# Designing an antibody Fv against a c-type cytochrome

The target is a c-type cytochrome from Hydrogenophaga sp.

Target sequence: MKTTAPLSLALLTALLAGPAAASWNLALDKDCLACHGTPPRGDAPTIERLAKRSEGLRGNEEKIRQEAQKLRSRHDAVAHSQLSQADAERLVRWLADGAK

Starting Fv: VH: EVKLEESGGGLVQPGGSMKLSCVASGFNFGASNMNWVRQSPEKGLEWVAEILHKALKYGTHYAESVKGRFTISRDDSKSSVYLQMNNLRPEDTGIYYCTRLGPSGRDYWGQGTLVTVSA VL: DIVLTQSPASLAVSLGQRATISCRASESVKVGPFYLVNWFQQKPGQPPKLLIYSNSKLRSGVPARFSGSGSGTDFSLNIHPMEEDDIAMYFCQQLKAIPTTFGGGTKLEIK

Predicted starting complex, target first:
């Protein structure tokens, strides 16, 4: 099997990394790293710990949707409540996939 | 429009005390971690203190150079953050900025208030 | 603490040319794929103004002639083309570690 960096294989590799990179950008844009960085602020978990906590959701879109609704309903951080449902689902799915 | 307005600076003798205030508007203050950053010709920009928002239990952090002498506090009902400075030293002289800092491009800075510690 | 070393301390650049300011971190400033390095412009009597965040991301409203780049521990702010309005002090900042720290600054002038 060839491992190449031509545009077609880079496109497949970028597709596998692209959704992850887009989700990291979404986390940055939605200010998640203000509290969930390294080191995190207060008792907020790191992104890595959130990913481990979310492993059981992997591939389960209904549970991902439900977890995203819970995230948006939390009163402990305004950044969570200001997420759209679509963005919250994208972030939860990304965490369930290991935050890669 | 985001606005951070510092007050309370002035001239003080070494060993003295001073309290800085900062009033915020135009953003969600209650969900923001707030900071003081000072600037002097000798040391440049230097972070001084941080107070976390309510959901992070108002935790505080201090630069080693001010620990034990300075206390950061906040009053969310007044959208205000404070810096109580005790046992002031000449090296504490500088412009003190009230700030909201972060990695996502949402920084806010006040105009600053000058603190001069001189005999 | 993470030490940020800026160079040069002072730089004079002709109008229309490229100004390059360097910032070196004493240890990693990476979180995920991002280098948490900000760049600020400061004019006399004003607070610092954020230009670039997360190494390479342009803050809304900042002219596209400002750009940031770098990897590892070496970062640069570029201004191209240089304009009179760009005469100022420039500072880098890291937000990976507590405490957040700043570079010593670079004074940018017209040659």
């Amino acid at each position: 099997m060839k491992t190449t960096a031509p545009l077609s294989l880079a496109l497949l590799t970028a597709l596998l990394a692209g959704p992850a990179a887009a989700s990291w950008n979404l986390a940055l844009d939605k200010d998640c790293l203000a509290c969930h960085g390294t080191p995190p602020r207060g008792d907020a978990p790191t992104i890595e710990r959130l990913a481990k906590r979310s492993e059981g959701l992997r591939g389960n879109e209904e549970k991902i949707r439900q977890e995203a609704q819970k995230l948006r309903s939390r009163h402990d951080a305004v950044a969570h409540s200001q997420l759209s449902q679509a963005d919250a689902e994208r972030l939860v799915r990304w965490l369930a996939d290991g935050a890669k | 429009e985001v606005k951070l307005e510092e007050s309370g600076g002035g001239l003080v003798q070494p060993g003295g005390s001073m309290k800085l205030s900062c009033v915020a508007s135009g953003f969600n203050f209650g969900a923001s971690n707030m900071n003081w950053v000072r600037q002097s010709p000798e040391k440049g920009l230097e972070w001084v203190a941080e107070i976390l928002h309510k959901a992070l239990k108002y935790g505080t952090h201090y630069a080693e150079s001010v620990k034990g002498r300075f206390t950061i506090s906040r009053d969310d009902s007044k959208s205000s953050v404070y810096l109580q400075m005790n046992n002031l030293r000449p090296e504490d002289t500088g412009i003190y900025y009230c700030t909201r800092l972060g990695p996502s491009g949402r920084d806010y800075w006040g105009q600053g208030t000058l603190v001069t510690v001189s005999a | 603490d993470i030490v940020l070393t800026q160079s040069p301390a002072s730089l004079a650049v002709s109008l229309g040319q490229r100004a390059t300011i360097s910032c070196r971190a004493s240890e990693s400033v990476k979180v995920g794929p991002f280098y948490l390095v900000n760049w600020f412009q400061q004019k006399p009597g004003q607070p610092p103004k954020l230009l670039i965040y997360s190494n390479s991301k342009l803050r809304s409203g900042v002219p596209a002639r400002f750009s940031g780049s770098g990897s590892g521990t070496d970062f640069s702010l570029n201004i191209h083309p240089m304009e009179e309005d760009d005469i100022a002090m420039y500072f880098c900042q890291q937000l990976k570690a507590i405490p957040t720290t700043f570079g010593g600054g670079t004074k940018l002038e017209i040659k």

Every structure and every effect on binding described here is computed, not measured.

## The light-chain loops and CDR-H2

Design 1 mutates light-chain P to R at position 33 and F to Y at position 34, numbering each chain sequentially. Predicted affinity falls sharply. Originally, the proline rests against target W24 and the phenylalanine spans target W24, N25, L28 and L33. The mutant cannot be placed reliably, so it is only an inference that this largely nonpolar patch disfavors the added charge or hydroxyl.

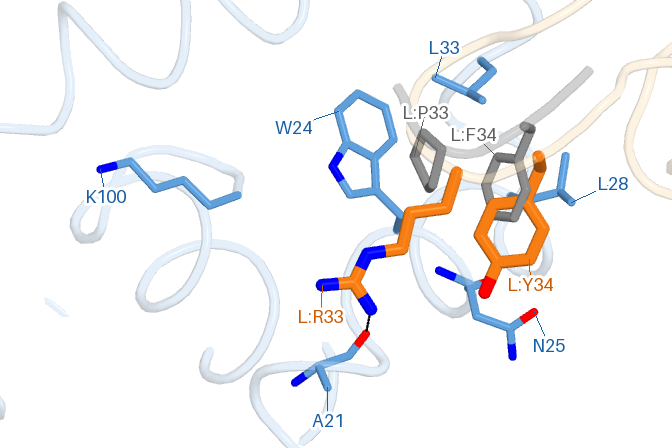
Light-chain P to R at position 33 and F to Y at position 34, old side chains gray and new orange, with target residues including W24, N25, L28 and L33 in blue. These views use one predicted model apiece and draw its polar contacts as dashes; the text counts only contacts that most of the models share.

Design 2, with heavy-chain L to M at position 56 and light-chain P to L at position 33, is predicted to bind worse than the start. Methionine keeps target C35 but trades R41 for A44. The new leucine reaches target A21 as well as W24, yet light-chain V31 and F34 both lose target L33, which may outweigh that gain.

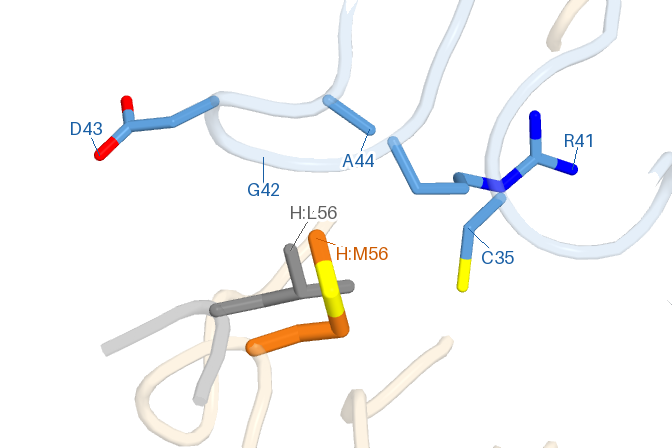
Heavy-chain L to M at position 56, near target C35, R41 and A44.

Design 3 changes light-chain G to N at position 32, F to I at position 34 and S to D at position 54. It is predicted to bind far more weakly. No dependable model of the complex emerges, although removing a ring and adding polar groups near target W24 and L28 plausibly spoils hydrophobic packing.

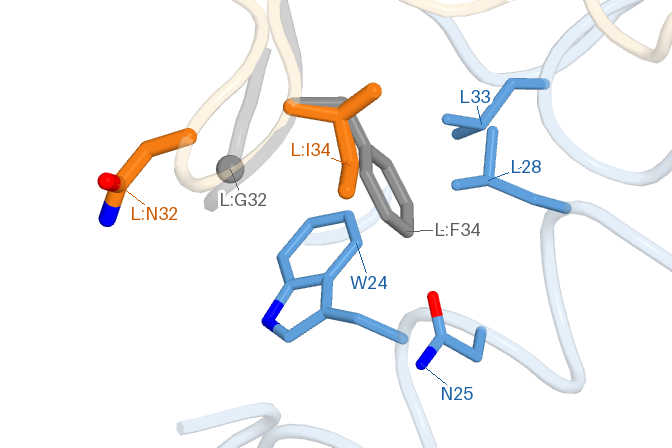
Light-chain F to I at position 34 and G to N at position 32, with target W24, N25, L28 and L33.

In design 4, light-chain P to K at position 33 and I to L at position 98 are together predicted to be very damaging. Lysine still meets target W24, and leucine retains target P39 and R41. As in design 2, however, light-chain V31 and F34 lose target L33, suggesting that the rigid proline positions its neighbors.

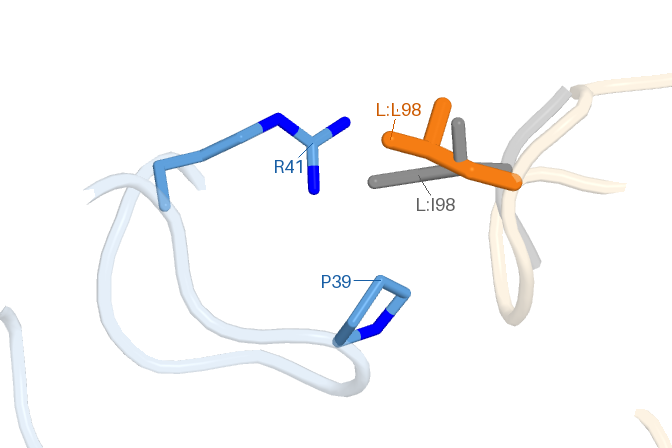
Light-chain I to L at position 98, beside target P39 and R41.

Design 5 pairs heavy-chain K to Y at position 57 with light-chain V to A at position 31, and predicted affinity falls. Neutral tyrosine cannot replace the lysine's salt bridge to target D43, and the shorter alanine gives up target L33. Either loss could be responsible.

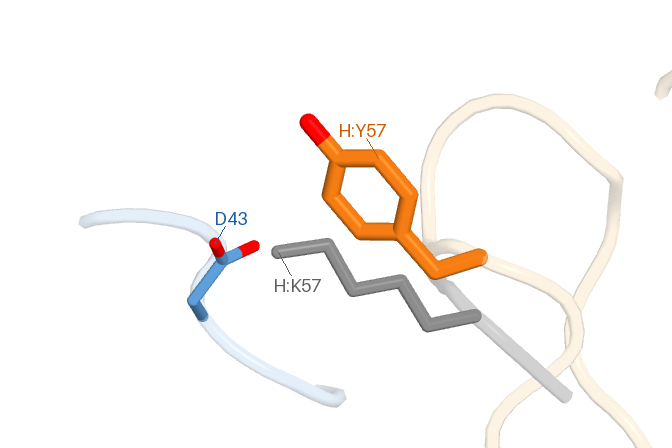
Heavy-chain K to Y at position 57, beside target D43.

Design 6 combines heavy-chain N to F at position 28 with light-chain V to T at position 31 and S to L at position 54. It is predicted to bind worse, so the start remains the running best. Phenylalanine keeps target V78, threonine leaves target L33 to hydrogen-bond with T38, and leucine meets target L28. The cost may lie in CDR-H3, which gains a salt bridge to target D31 but loses packing against D31 and A34 and a hydrogen bond to D29.

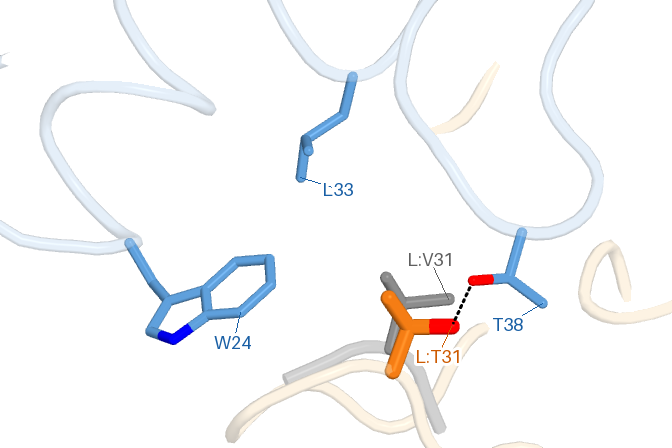
Light-chain V to T at position 31, with target W24, L33 and T38.

## CDR-H1 and the center of the interface

Design 7 introduces heavy-chain N to L at position 33 and R to K at position 106, plus light-chain L to F at position 36. Predicted affinity rises, making this the running best. Leucine settles against target C35 and R41, which asparagine only grazed. Phenylalanine reaches target L28 and L33 from a position that had no stable contact, while lysine preserves the hydrogen bond to the target D29 backbone. Fuller nonpolar packing probably outweighs a few contacts lost elsewhere, though no single mutation can be credited.

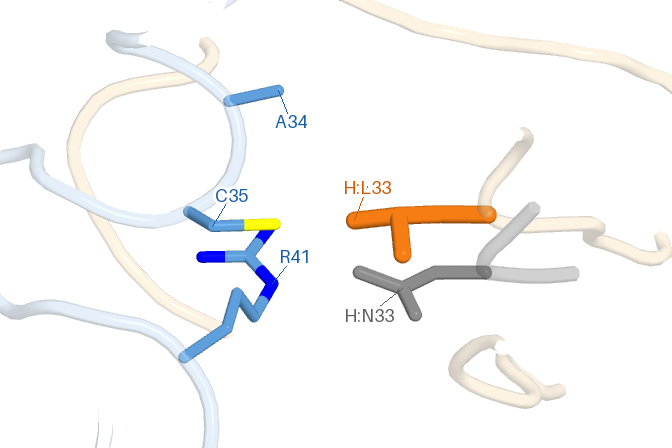
Heavy-chain N to L at position 33, near target A34, C35 and R41.

Design 8 adds heavy-chain N to T at position 28 and light-chain L to V at position 95. It is predicted to bind more tightly, and both mutations carry forward. The asparagine hydrogen-bonds to target Q82 in design 7, whereas threonine here only skims V78 and Q82. Neither residue at light-chain position 95 engages the target steadily. Heavy-chain L56 gains target A44, but the contacts do not clearly explain the result.

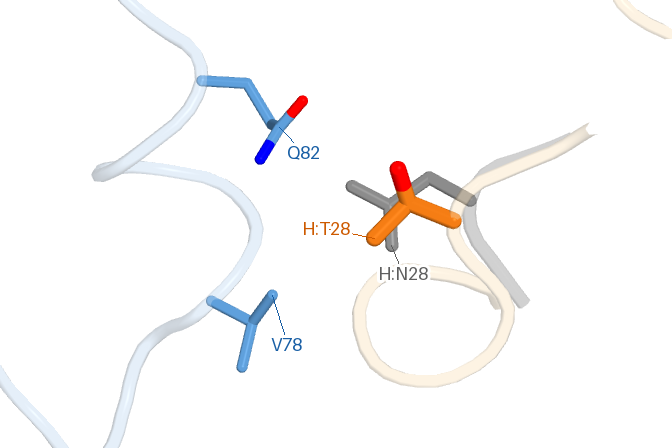
Heavy-chain N to T at position 28, beside target V78 and Q82.

With heavy-chain H to V at position 53 and light-chain T to I at position 100, design 9 is predicted to bind better and becomes the running best. Valine drops the histidine's faint contact with target C35, and isoleucine just brushes target R41. The benefit may be indirect, since heavy-chain L33 gains target A34 and heavy-chain A55 gains target D76.

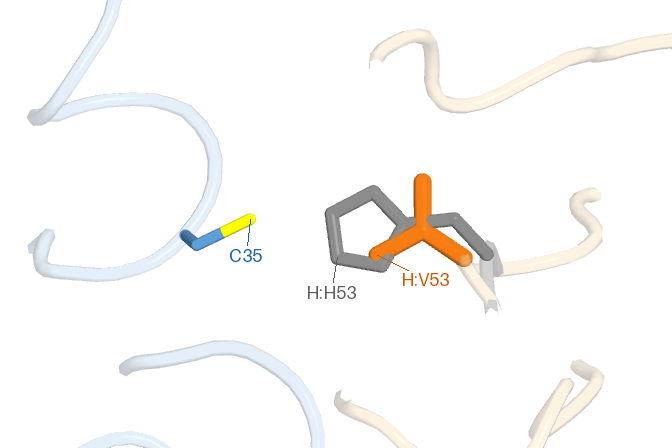
Heavy-chain H to V at position 53, near target C35.

## CDR-H3 and the surrounding loops

Design 10 mutates light-chain P to F at position 33 and S to Y at position 54, and predicted affinity falls steeply. Phenylalanine keeps target W24, and tyrosine presses on target L28, which serine hardly reached. Meanwhile heavy-chain P103 loses its contact with that leucine, and heavy-chain S104 its hydrogen bond to it. The larger rings may be crowding CDR-H3 aside.

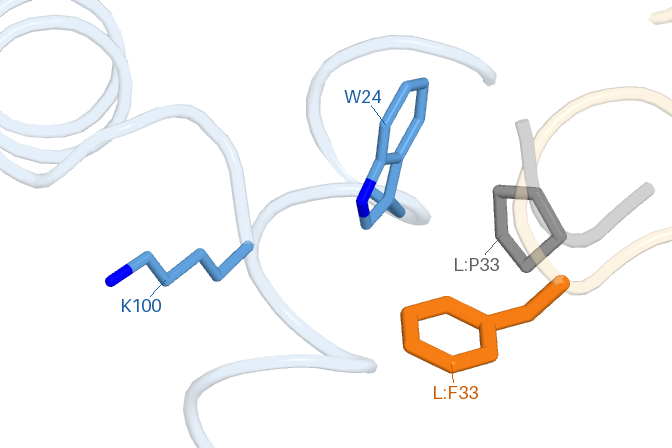
Light-chain P to F at position 33, with target W24 and K100.

Design 11, carrying heavy-chain R to V at position 100 and P to D at position 103, is predicted to bind more weakly. The arginine's salt bridge to target D31 disappears, and aspartate loses the proline's contact with target A34 while bringing negative charge close to D31. Heavy-chain K106 forms a replacement salt bridge, apparently without making up the difference.

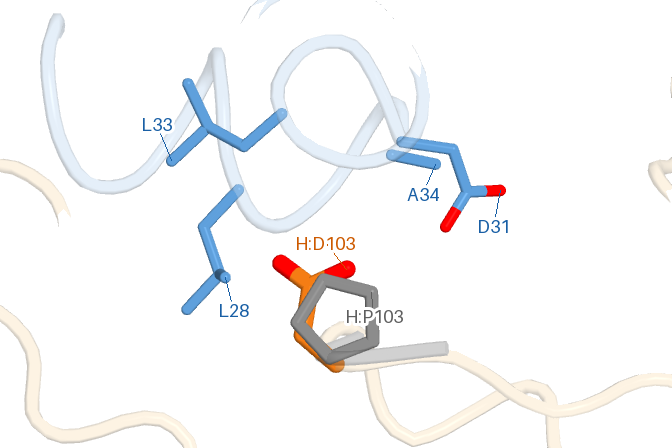
Heavy-chain P to D at position 103, among target L28, D31, L33 and A34.

Design 12 joins heavy-chain A to K at position 55 with light-chain F to S at position 34 and K to F at position 96. The combination is predicted to be highly damaging. The new lysine forms a salt bridge with target D76, but heavy-chain K57 loses its own with target D43. The new phenylalanine holds target T38 but not P39. Serine leaves target W24, N25, L28 and L33 largely without their aromatic partner, a likely cost.

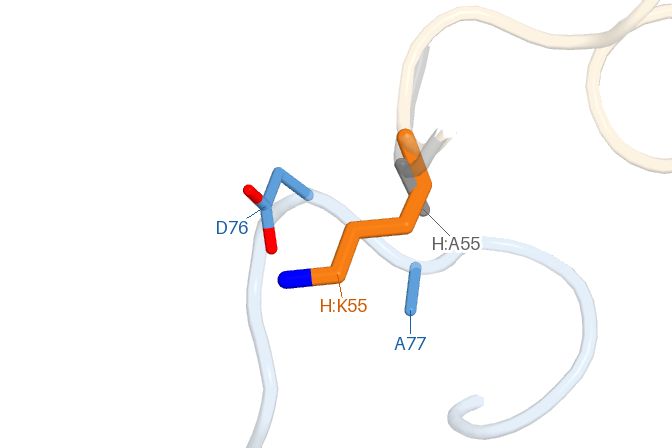
Heavy-chain A to K at position 55, beside target D76 and A77.

In design 13, heavy-chain P to L at position 103 and light-chain A to M at position 97 are predicted to be tolerated, with essentially no change. Leucine keeps target A34, exchanges L28 for L33 and makes a backbone hydrogen bond to D31. Methionine closes on target P39. These gains seem to offset losses at heavy-chain L33 and S104, and design 9 stays the running best.

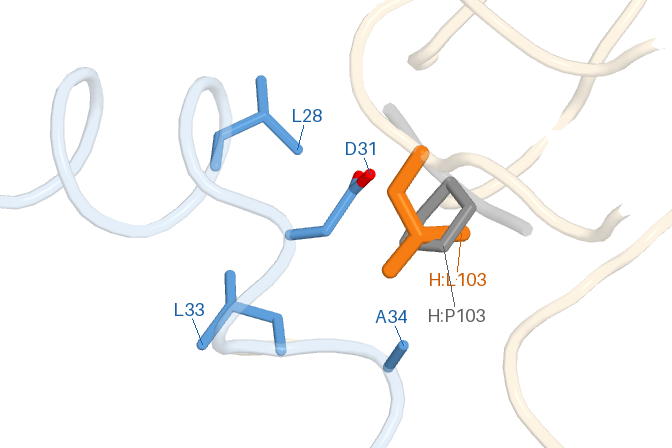
Heavy-chain P to L at position 103, among target L28, D31, L33 and A34.

## The target helices facing CDR-H1 and CDR-L1

Design 14 changes heavy-chain A to L at position 31 and S to M at position 104, and is predicted to bind far worse. Leucine keeps target V78 but shifts from A79 to Q82, which heavy-chain T28 releases after hydrogen-bonding to it in the running best. Methionine loses the serine's hydrogen bonds to target D31 and the L28 backbone. Extra bulk appears a poor substitute for these polar contacts.

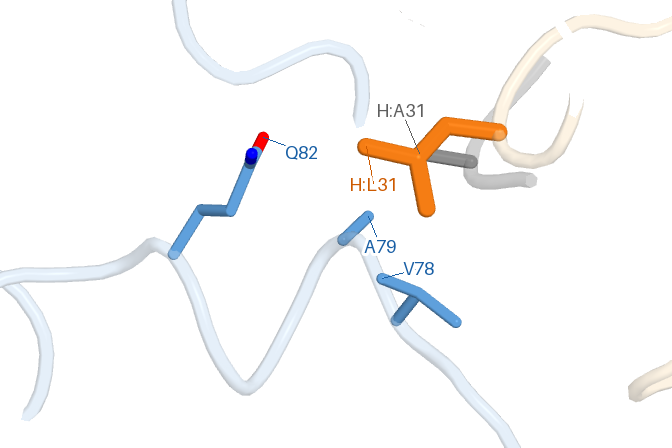
Heavy-chain A to L at position 31, near target V78, A79 and Q82.

Design 15 has heavy-chain A to V at position 31 and light-chain V to Q at position 31. Predicted affinity falls. The new valine retains target V78 and A79, while glutamine retains target G37 and adds a hydrogen bond to the T38 backbone. Packing lost elsewhere, at target P39, D76 and Q82, may reflect loops shifting around the larger residues.

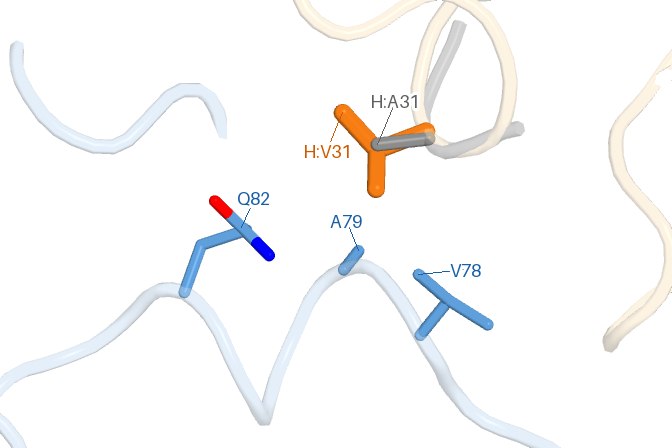
Heavy-chain A to V at position 31, near target V78, A79 and Q82.

Design 16, with heavy-chain T to Q at position 28 and light-chain F to S at position 34, is predicted to bind more weakly. Glutamine touches target Q82 without the threonine's hydrogen bond. Serine again only grazes target L28 and seems too small to replace the ring.

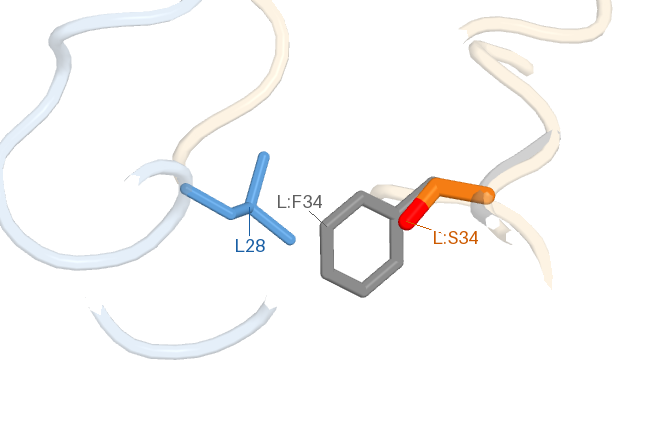
Light-chain F to S at position 34, near target L28, with the old binder overlaid on the new pose.

In design 17, heavy-chain A to N at position 31 and light-chain P to W at position 33 are jointly predicted to be damaging. Asparagine keeps target V78 and A79 and adds a hydrogen bond to Q82, while tryptophan keeps target W24. The contacts leave this outcome unexplained.

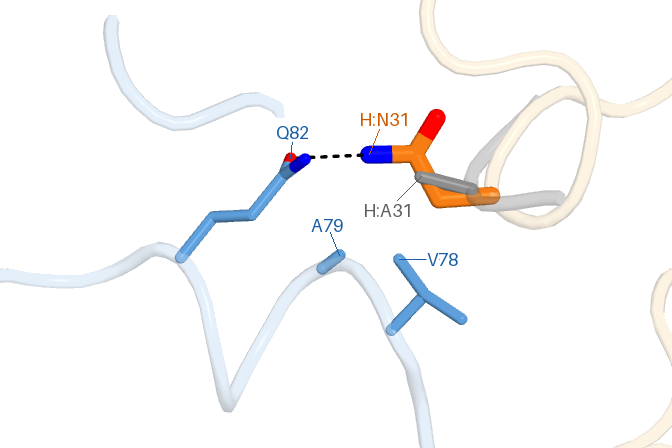
Heavy-chain A to N at position 31, near target V78, A79 and Q82.

Design 18 combines heavy-chain L to N at position 33 and R to Q at position 100 with light-chain F to E at position 34. It is predicted to bind worse. Asparagine loosens contact with target A34 and C35, glutamine forfeits the salt bridge to target D31, and glutamate keeps only target L28 of the ring's partners. Each loss may contribute.

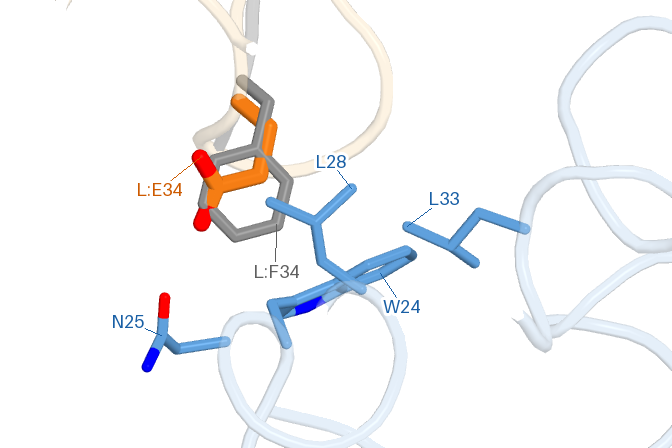
Light-chain F to E at position 34, with target W24, N25, L28 and L33.

## The whole interface

Design 9 is the best overall and is predicted to bind far more tightly than the start. It carries the new residues heavy-chain T28, L33, V53 and K106, and light-chain F36, V95 and I100.

Final Fv: VH: EVKLEESGGGLVQPGGSMKLSCVASGFTFGASLMNWVRQSPEKGLEWVAEILVKALKYGTHYAESVKGRFTISRDDSKSSVYLQMNNLRPEDTGIYYCTRLGPSGKDYWGQGTLVTVSA VL: DIVLTQSPASLAVSLGQRATISCRASESVKVGPFYFVNWFQQKPGQPPKLLIYSNSKLRSGVPARFSGSGSGTDFSLNIHPMEEDDIAMYFCQQVKAIPITFGGGTKLEIK

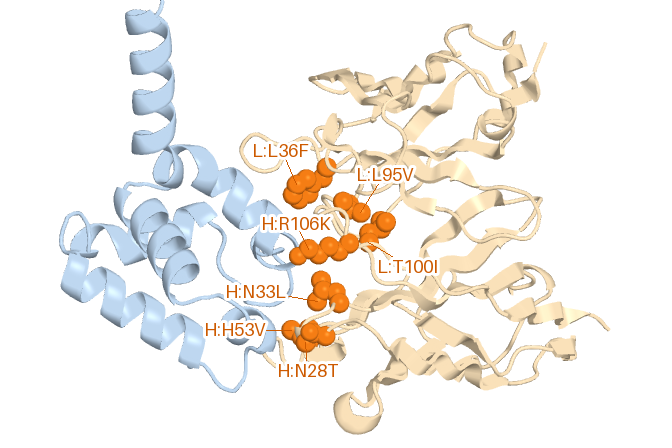
The final complex, target pale blue and binder pale orange, with side chains that differ from the start as orange spheres.

Because the mutations come in groups, preferences at single positions are inferences. The predictions favor phenylalanines at light-chain positions 34 and 36 over target L28 and L33, with light-chain P33 against target W24 and leucines at heavy-chain positions 33 and 56 around target C35. They also favor complementary charges: heavy-chain R100, K57 and E50 opposite target D31, D43 and R41, respectively. Small side chains suit heavy-chain A31, against target V78 and A79, and heavy-chain S104 and T28, which hydrogen-bond to target D31 and Q82.

The predictions argue against replacing light-chain P33 or F34, enlarging heavy-chain A31 or light-chain S54, and placing an acid beside target D31. Above all, they favor adding nonpolar contact where packing is loose while preserving the existing salt bridges and the hydrogen bonds of CDR-H3.